# Editing an antibody Fv against a Fulvivirga HTH domain-containing protein

Target, an HTH domain-containing protein from Fulvivirga: MIIGRLLQLEDLIAEKSTGPLEELAEKMEMSIELTKAYIESLEELRDCKIDYSPEYSSFVFKTPC

Starting Fv, with heavy (HC) and light (LC) chains each numbered sequentially: VH: QVQLVQSGAEVKKPGSSVKVSCKASGGSFDKFLFSWVRQAPGQGLEYLGWIFPGDGFTKYNEKFKGRVTITADKSTSTAYMELSSLRSEDTAVYYCAREDLLNALSEDAYDYWGQGTMVTVSS VL: DVVMTQSPLSLPVTLGQPASISCRSSQSLLYSNGNNFLYWFQQRPGQSPRRLIYKASERASGVPDRFSGSGSGTDFTLKISRVEAEDVGVYYCMQDPKTPLTFGQGTKLEIK

This is the structural model for those sequences.
């Protein structure tokens, strides 16, 4: 089921603890492509851009949500 | 309108295999997850695994490792579950279910389930 | 595996009266942001399961407000404030995302 994993992703992004895409996929036990699909879905759900930040080594919410 | 239509009931002998289909309509097949769950007569629900048709990524319940194979055919919008080395304990209704991430913003976003496929394993 | 244990397994209830179903998990379902990844499903006779509650307490779209969920960590409760005839069926708790997804044994709700 998807909802638990989407909420897990949101937590990791809010905590700025995802790591790069490959590490995030490993943490979530998912493929790279599925991880990208989850990020896109979360952006749509929250109406909020998500981009990778090298400073935090994490995906982060970019603009006010 | 989203629908998951499963293949018909099957009667199988012990030691054989069964492949249940789940044809999805309404939406982009390769943007969803498809899960398989079974229910033995008079018993509860048991998870088998899931697939992401976008790239074919799967996860399985380790209880069924080596016996279950989940696949998807994007050209027909159909997910499949194959269970091998059937035993009488595998007699159950098998359900597919779909989670639609792209509809998460909809007030009508639901888990969608197929009608179920009865698989009977008897000697 | 996370073991989900429901109580009671059989629940006869009088129409219009409240009903309560307990679910206990063998591991905490409370995650770092304060969310509990605990779900409730309803399966009416002869039908596929239907999601009622997610995150322990949030009603899914289209679920009547007489259904409510509560609890945290390892102990969770589904309540129906006034049972209606259409509520007959089996109720399951489920946990996600810990692999594999696991369900409780089910609680059969019947009108007595």

All structures and binding effects here are computed, not measured.

## HC F52Y + LC Y31N + LC L101Y

When these edits enter the starting design, predicted binding improves. LC N31 hydrogen-bonds to target D11, which the tyrosine only grazed. LC Y101 trades packing on target M1 for a hydrogen bond to target R5, while LC F41 picks up M1. HC Y52 keeps target L34 but loses E33. The new hydrogen bonds may explain the gain, though no edit is isolated. This variant becomes the template.

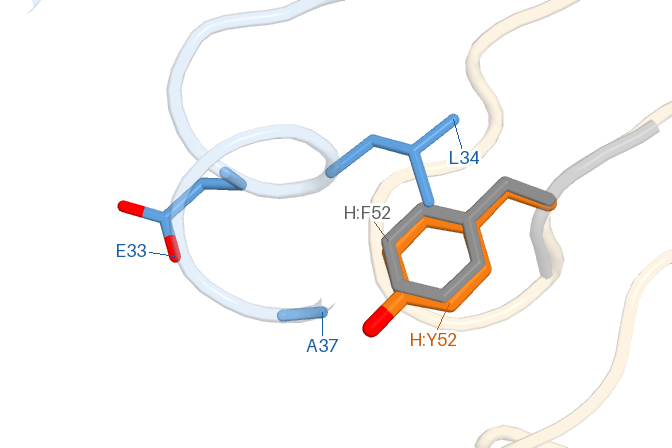
HC F52Y near target E33, L34 and A37, with the old side chain gray, the new one orange and target residues blue. Here and below, any dashes link polar atoms that lie close in one sampled model; the text follows the consensus of the predictions, so the two can differ.

## HC L33V + LC Y39R + LC D96T

Upon these edits, the complex is predicted to form far less readily, and no reliable pose emerges. In the template, HC L33 lies against target I2, L34 and Y38, while LC Y39 and D96 touch target M1 and hydrogen-bond to the backbone of G4 and M1, respectively. Adding positive charge and removing an acid plausibly disfavors the target's amino terminus. The template stays.

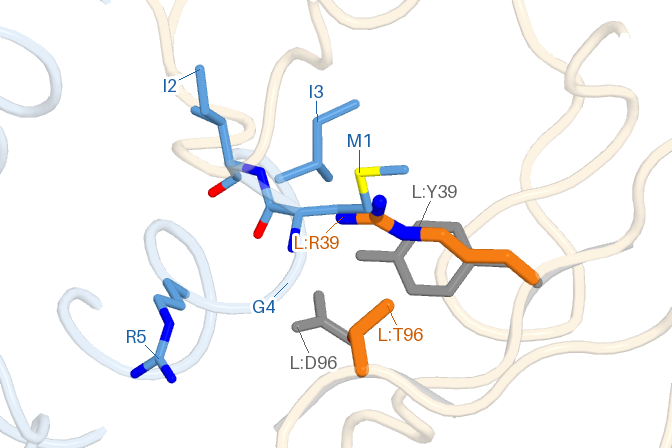
LC D96T and Y39R near target M1 to R5, with the variant laid onto the template's pose.

## HC Y52F + HC F57Y + LC N35D

When you put these edits into the template, predicted affinity falls. LC N35 had hydrogen-bonded to target D11; aspartate instead sets like charges together, a likely penalty. HC F52 regains target E33, and HC Y57 loses target E29. None is kept.

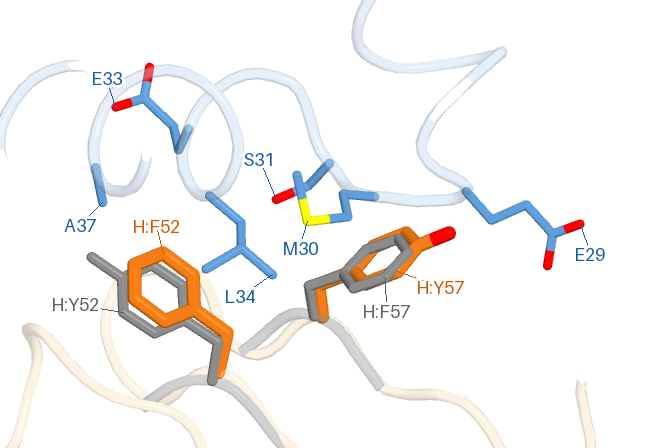
HC F57Y and Y52F near target E29, M30, S31, E33 and L34.

## HC P53A + LC N33S + LC A60V

The binder with these edits is a far stronger predicted hit than the template. LC S33 keeps the hydrogen bond to target D11 with a smaller side chain that no longer presses against it. HC position 53 and LC position 60 make no lasting target contact before or after, and some HC packing on target L34, A37 and S41 disappears. The contacts do not explain so large a gain. This variant becomes the template.

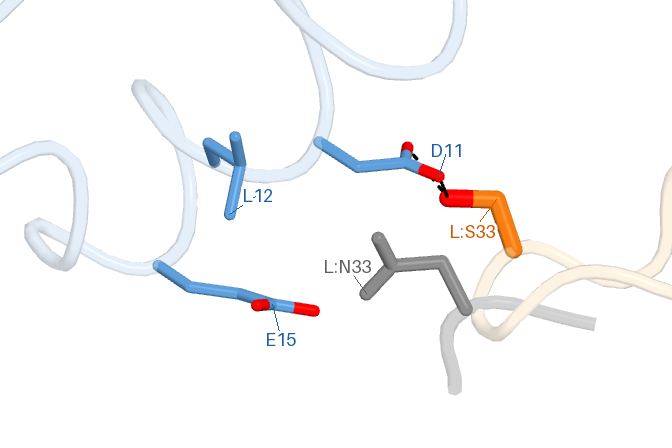
LC N33S near target D11, L12 and E15.

## HC Y52F + LC S33N + LC Y101L

With these reversions introduced, modelled affinity falls. LC L101 still touches target M1 but lacks the hydrogen bond that tyrosine makes to its backbone in the current template. LC N33 retains the bond to target D11, and HC F52 adds target A37. The lost backbone bond may contribute. The template stands.

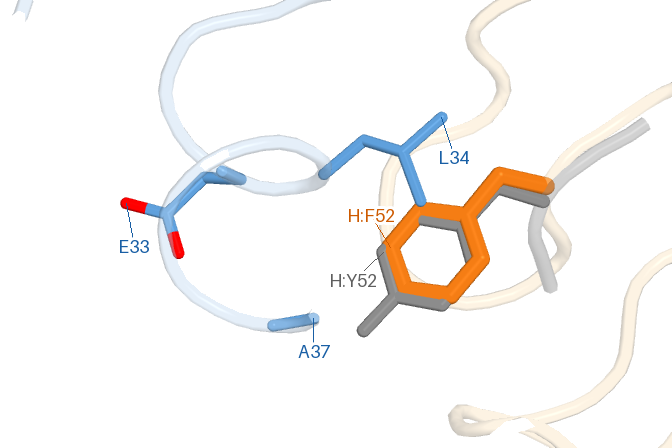
HC Y52F near target E33, L34 and A37.

## HC Y52D + HC L101M + HC L105I

These edits are expected to render the binder far less potent, and its pose is uncertain. In the template, HC Y52 covers target L34, HC L101 meets target I2, Y38 and S41, and HC L105 meets target I3 and L45. A charge beside L34, or reshaped side chains, could spoil this largely nonpolar fit. The edits are dropped.

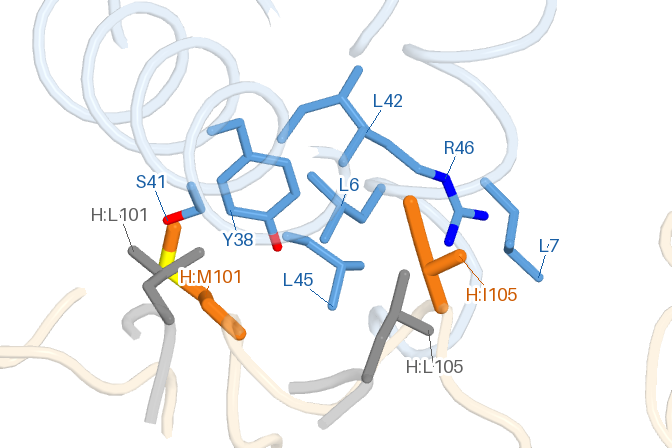
HC L101M and L105I near target L6, Y38, S41 and L45.

## HC F57Y + HC A104V + HC S106A

When these edits enter the template, predicted binding holds about steady. HC Y57 again loses target E29, HC V104 reaches target L6 as well as I2, and HC A106 gives up a marginal touch on target L45. The changes may be individually minor or may cancel. The template is unchanged.

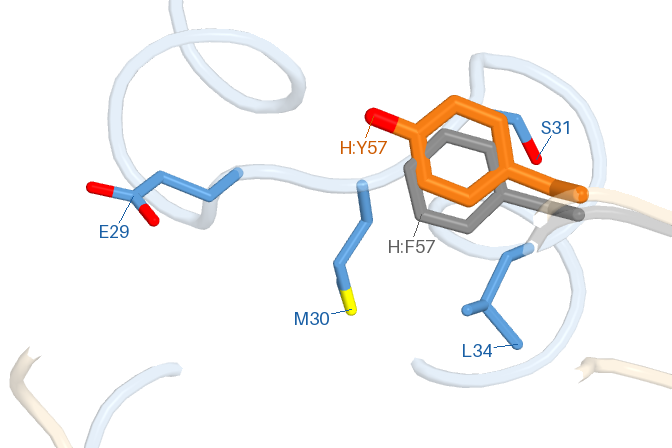
HC F57Y near target E29, M30, S31 and L34.

## HC L33D + HC Y110R + LC P97R

Upon these edits, the modelled complex forms about as readily. HC D33 keeps target I2 and adds a salt bridge to target R5, while HC D55 loses target E33. Neither new arginine holds a target contact. The bridge may only repay the cost of removing water from the charges. The edits are not carried forward.

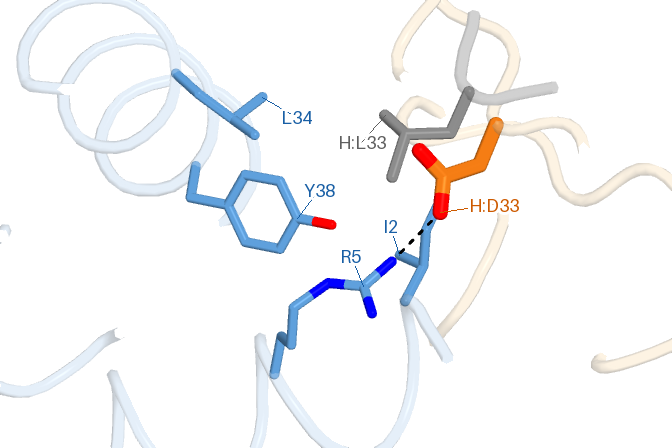
HC L33D near target I2, R5, L34 and Y38.

## HC F57Q + HC L101Y + LC Y39F

When you put these edits into the template, computed affinity falls sharply. HC Q57 gains hydrogen bonds to target S31 and the E29 backbone. HC Y101 loses target Y38 and a backbone hydrogen bond to target S41. LC F39 moves from target M1 to I3 and L7, and LC F41 also loses M1. The new polar bonds apparently cannot replace the lost packing. The template stays.

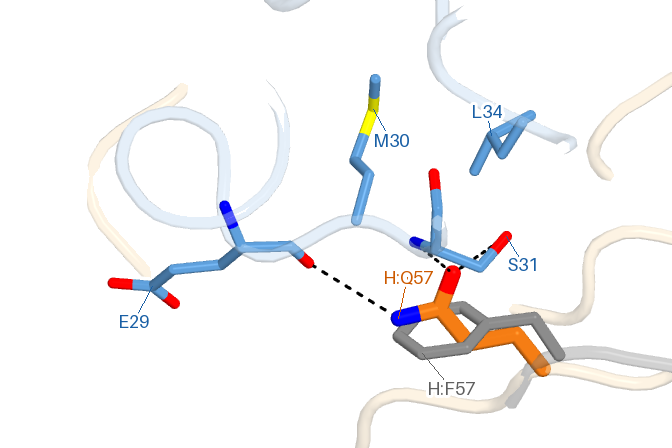
HC F57Q near target E29, M30, S31 and L34.

## HC D55N + HC D100N + LC P97R

The binder with these edits is a weaker predicted hit than the template. HC N55 keeps its hydrogen bond to target S31 and adds one to E33, while HC N100 and LC R97 only brush the target. Contacts also grow elsewhere, so they do not explain the decline. All three edits make the binder more positive, which might matter. None is kept.

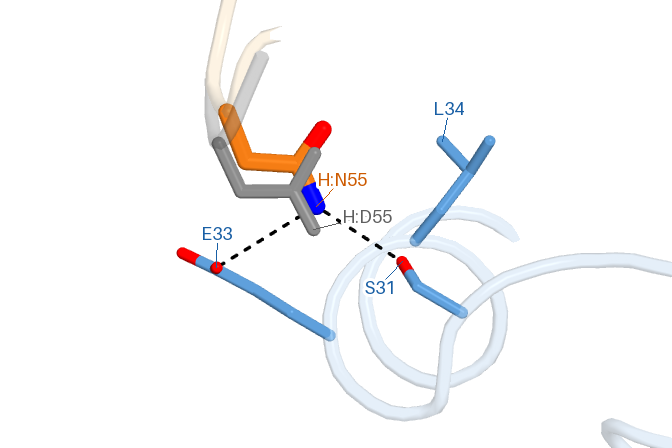
HC D55N near target S31, E33 and L34.

## HC D55N + HC E99I + LC S33V

With these edits introduced, predicted affinity drops steeply, leaving no dependable pose. In the template, HC E99 rests on target M1 and I2 and hydrogen-bonds to the I2 backbone, while LC S33 bonds to target D11. Isoleucine and valine side chains can make neither bond, a plausible cause, since HC D55N allowed a pose in the previous variant. The template stands.

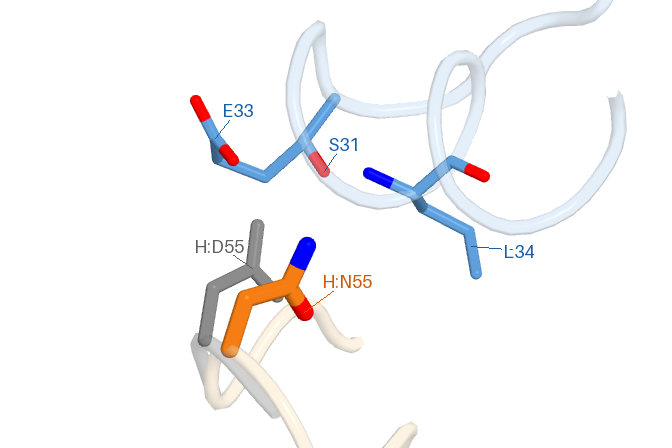
HC D55N near target S31, E33 and L34, with the variant laid onto the template's pose.

## HC D55R + HC L105Q + LC Y101W

These edits are predicted to leave the binder far less potent, with no trustworthy placement on the target. Arginine replaces the short partner of target S31, glutamine puts a polar group where leucine covered target I3 and L45, and tryptophan adds bulk where tyrosine bonded to target M1. Any could be responsible, and all are dropped.

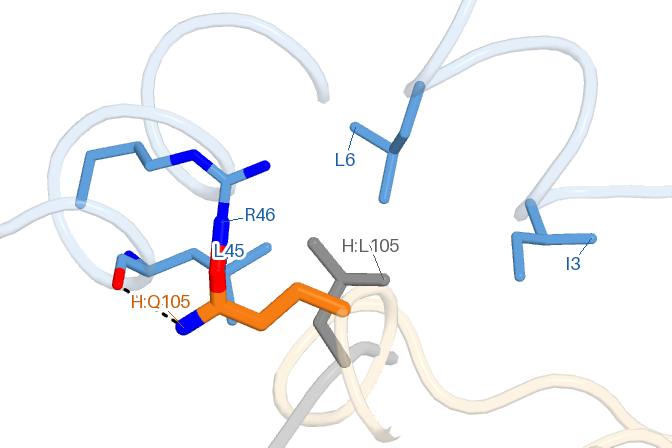
HC L105Q near target I3, L6, L45 and R46.

## HC L105K + LC D96F + LC Y101F

When these edits enter the template, predicted binding declines. HC K105 keeps target L45 and forms a salt bridge with D47, but loses I3. LC F96 spreads across target M1, G4 and R5. LC F101, lacking the hydroxyl, loses the bond to target M1 and most contact with it. The losses at M1 and I3 may outweigh the additions. The template stays.

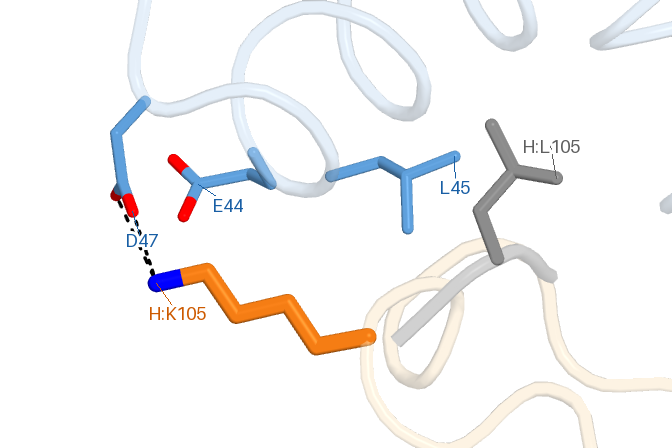
HC L105K near target E44, L45 and D47, with the template laid onto the new pose.

## HC L33I + HC D55L + LC P97R

Upon these edits, the complex is expected to form far less readily. HC L55 lies against target E33 and L34 but cannot hydrogen-bond to S31. HC I33 adds target Y38, LC R97 has no stable contact, and LC F37 loses target L7. Since LC P97R also appears in a neutral variant, the missing S31 bond is a likelier cause, though unproven. None is kept.

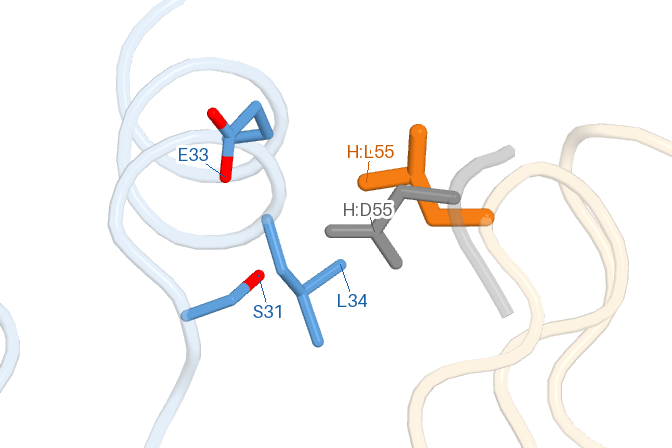
HC D55L near target S31, E33 and L34.

## HC L101D + LC N35W + LC D96F

When you put these edits into the template, predicted affinity falls sharply and the pose shifts. HC D101 leaves target Y38 and S41 for I3 and L6, bonding to the I3 backbone. LC W35 settles on target L7, and LC F96 moves from target M1 to G4. Other binder residues lose their hold on target M1, L7 and L45. A charge in a nonpolar site, or the two bulky rings, may force the shift. The template stands.

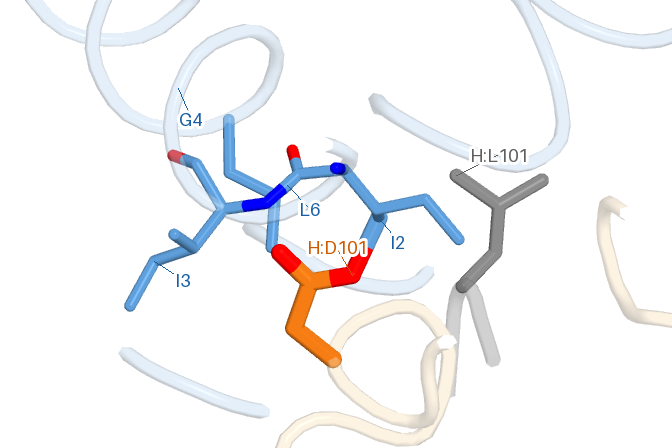
HC L101D near target I2, I3, G4 and L6, with the template laid onto the new pose.

## The resulting design

The best design carries HC F52Y + HC P53A + LC Y31N + LC N33S + LC A60V + LC L101Y. It is predicted to bind far better than the start, with a confidently modelled interface.

Sequence: VH: QVQLVQSGAEVKKPGSSVKVSCKASGGSFDKFLFSWVRQAPGQGLEYLGWIYAGDGFTKYNEKFKGRVTITADKSTSTAYMELSSLRSEDTAVYYCAREDLLNALSEDAYDYWGQGTMVTVSS VL: DVVMTQSPLSLPVTLGQPASISCRSSQSLLNSSGNNFLYWFQQRPGQSPRRLIYKASERVSGVPDRFSGSGSGTDFTLKISRVEAEDVGVYYCMQDPKTPYTFGQGTKLEIK

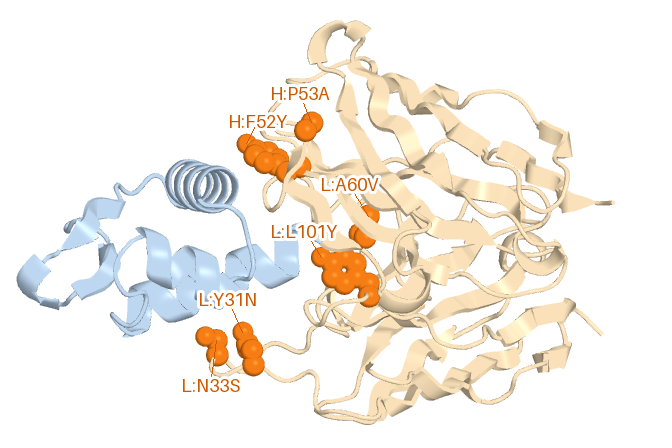
The whole final complex, target pale blue and binder pale orange, with side chains that differ from the start as orange spheres.

## What this target wants

Because edits always come in groups, preferences at single positions are inferences. The predictions favor enclosing the target's amino terminus: LC Y39, F41, M94 and D96 surround target M1, while LC Y101 and HC E99 hydrogen-bond to the backbone of target M1 and I2.

Along the helices, they favor leucines at HC 101 and 105 against target I2, I3, Y38 and L45, and aromatic HC W50 and Y52 over target L34. Small, neutral hydrogen-bond donors at LC 31 to 33 suit target D11 and E15. At the target's E29 to S31 loop, they favor a ring at HC 57 and aspartate at HC 55, with HC K59 pairing with E29.

The predictions disfavor an acid beside target D11, polar replacements for the two HC leucines, and removing the hydrogen bonds to target S31 or the amino-terminal backbone. Extra contacts alone do not reliably improve predicted binding.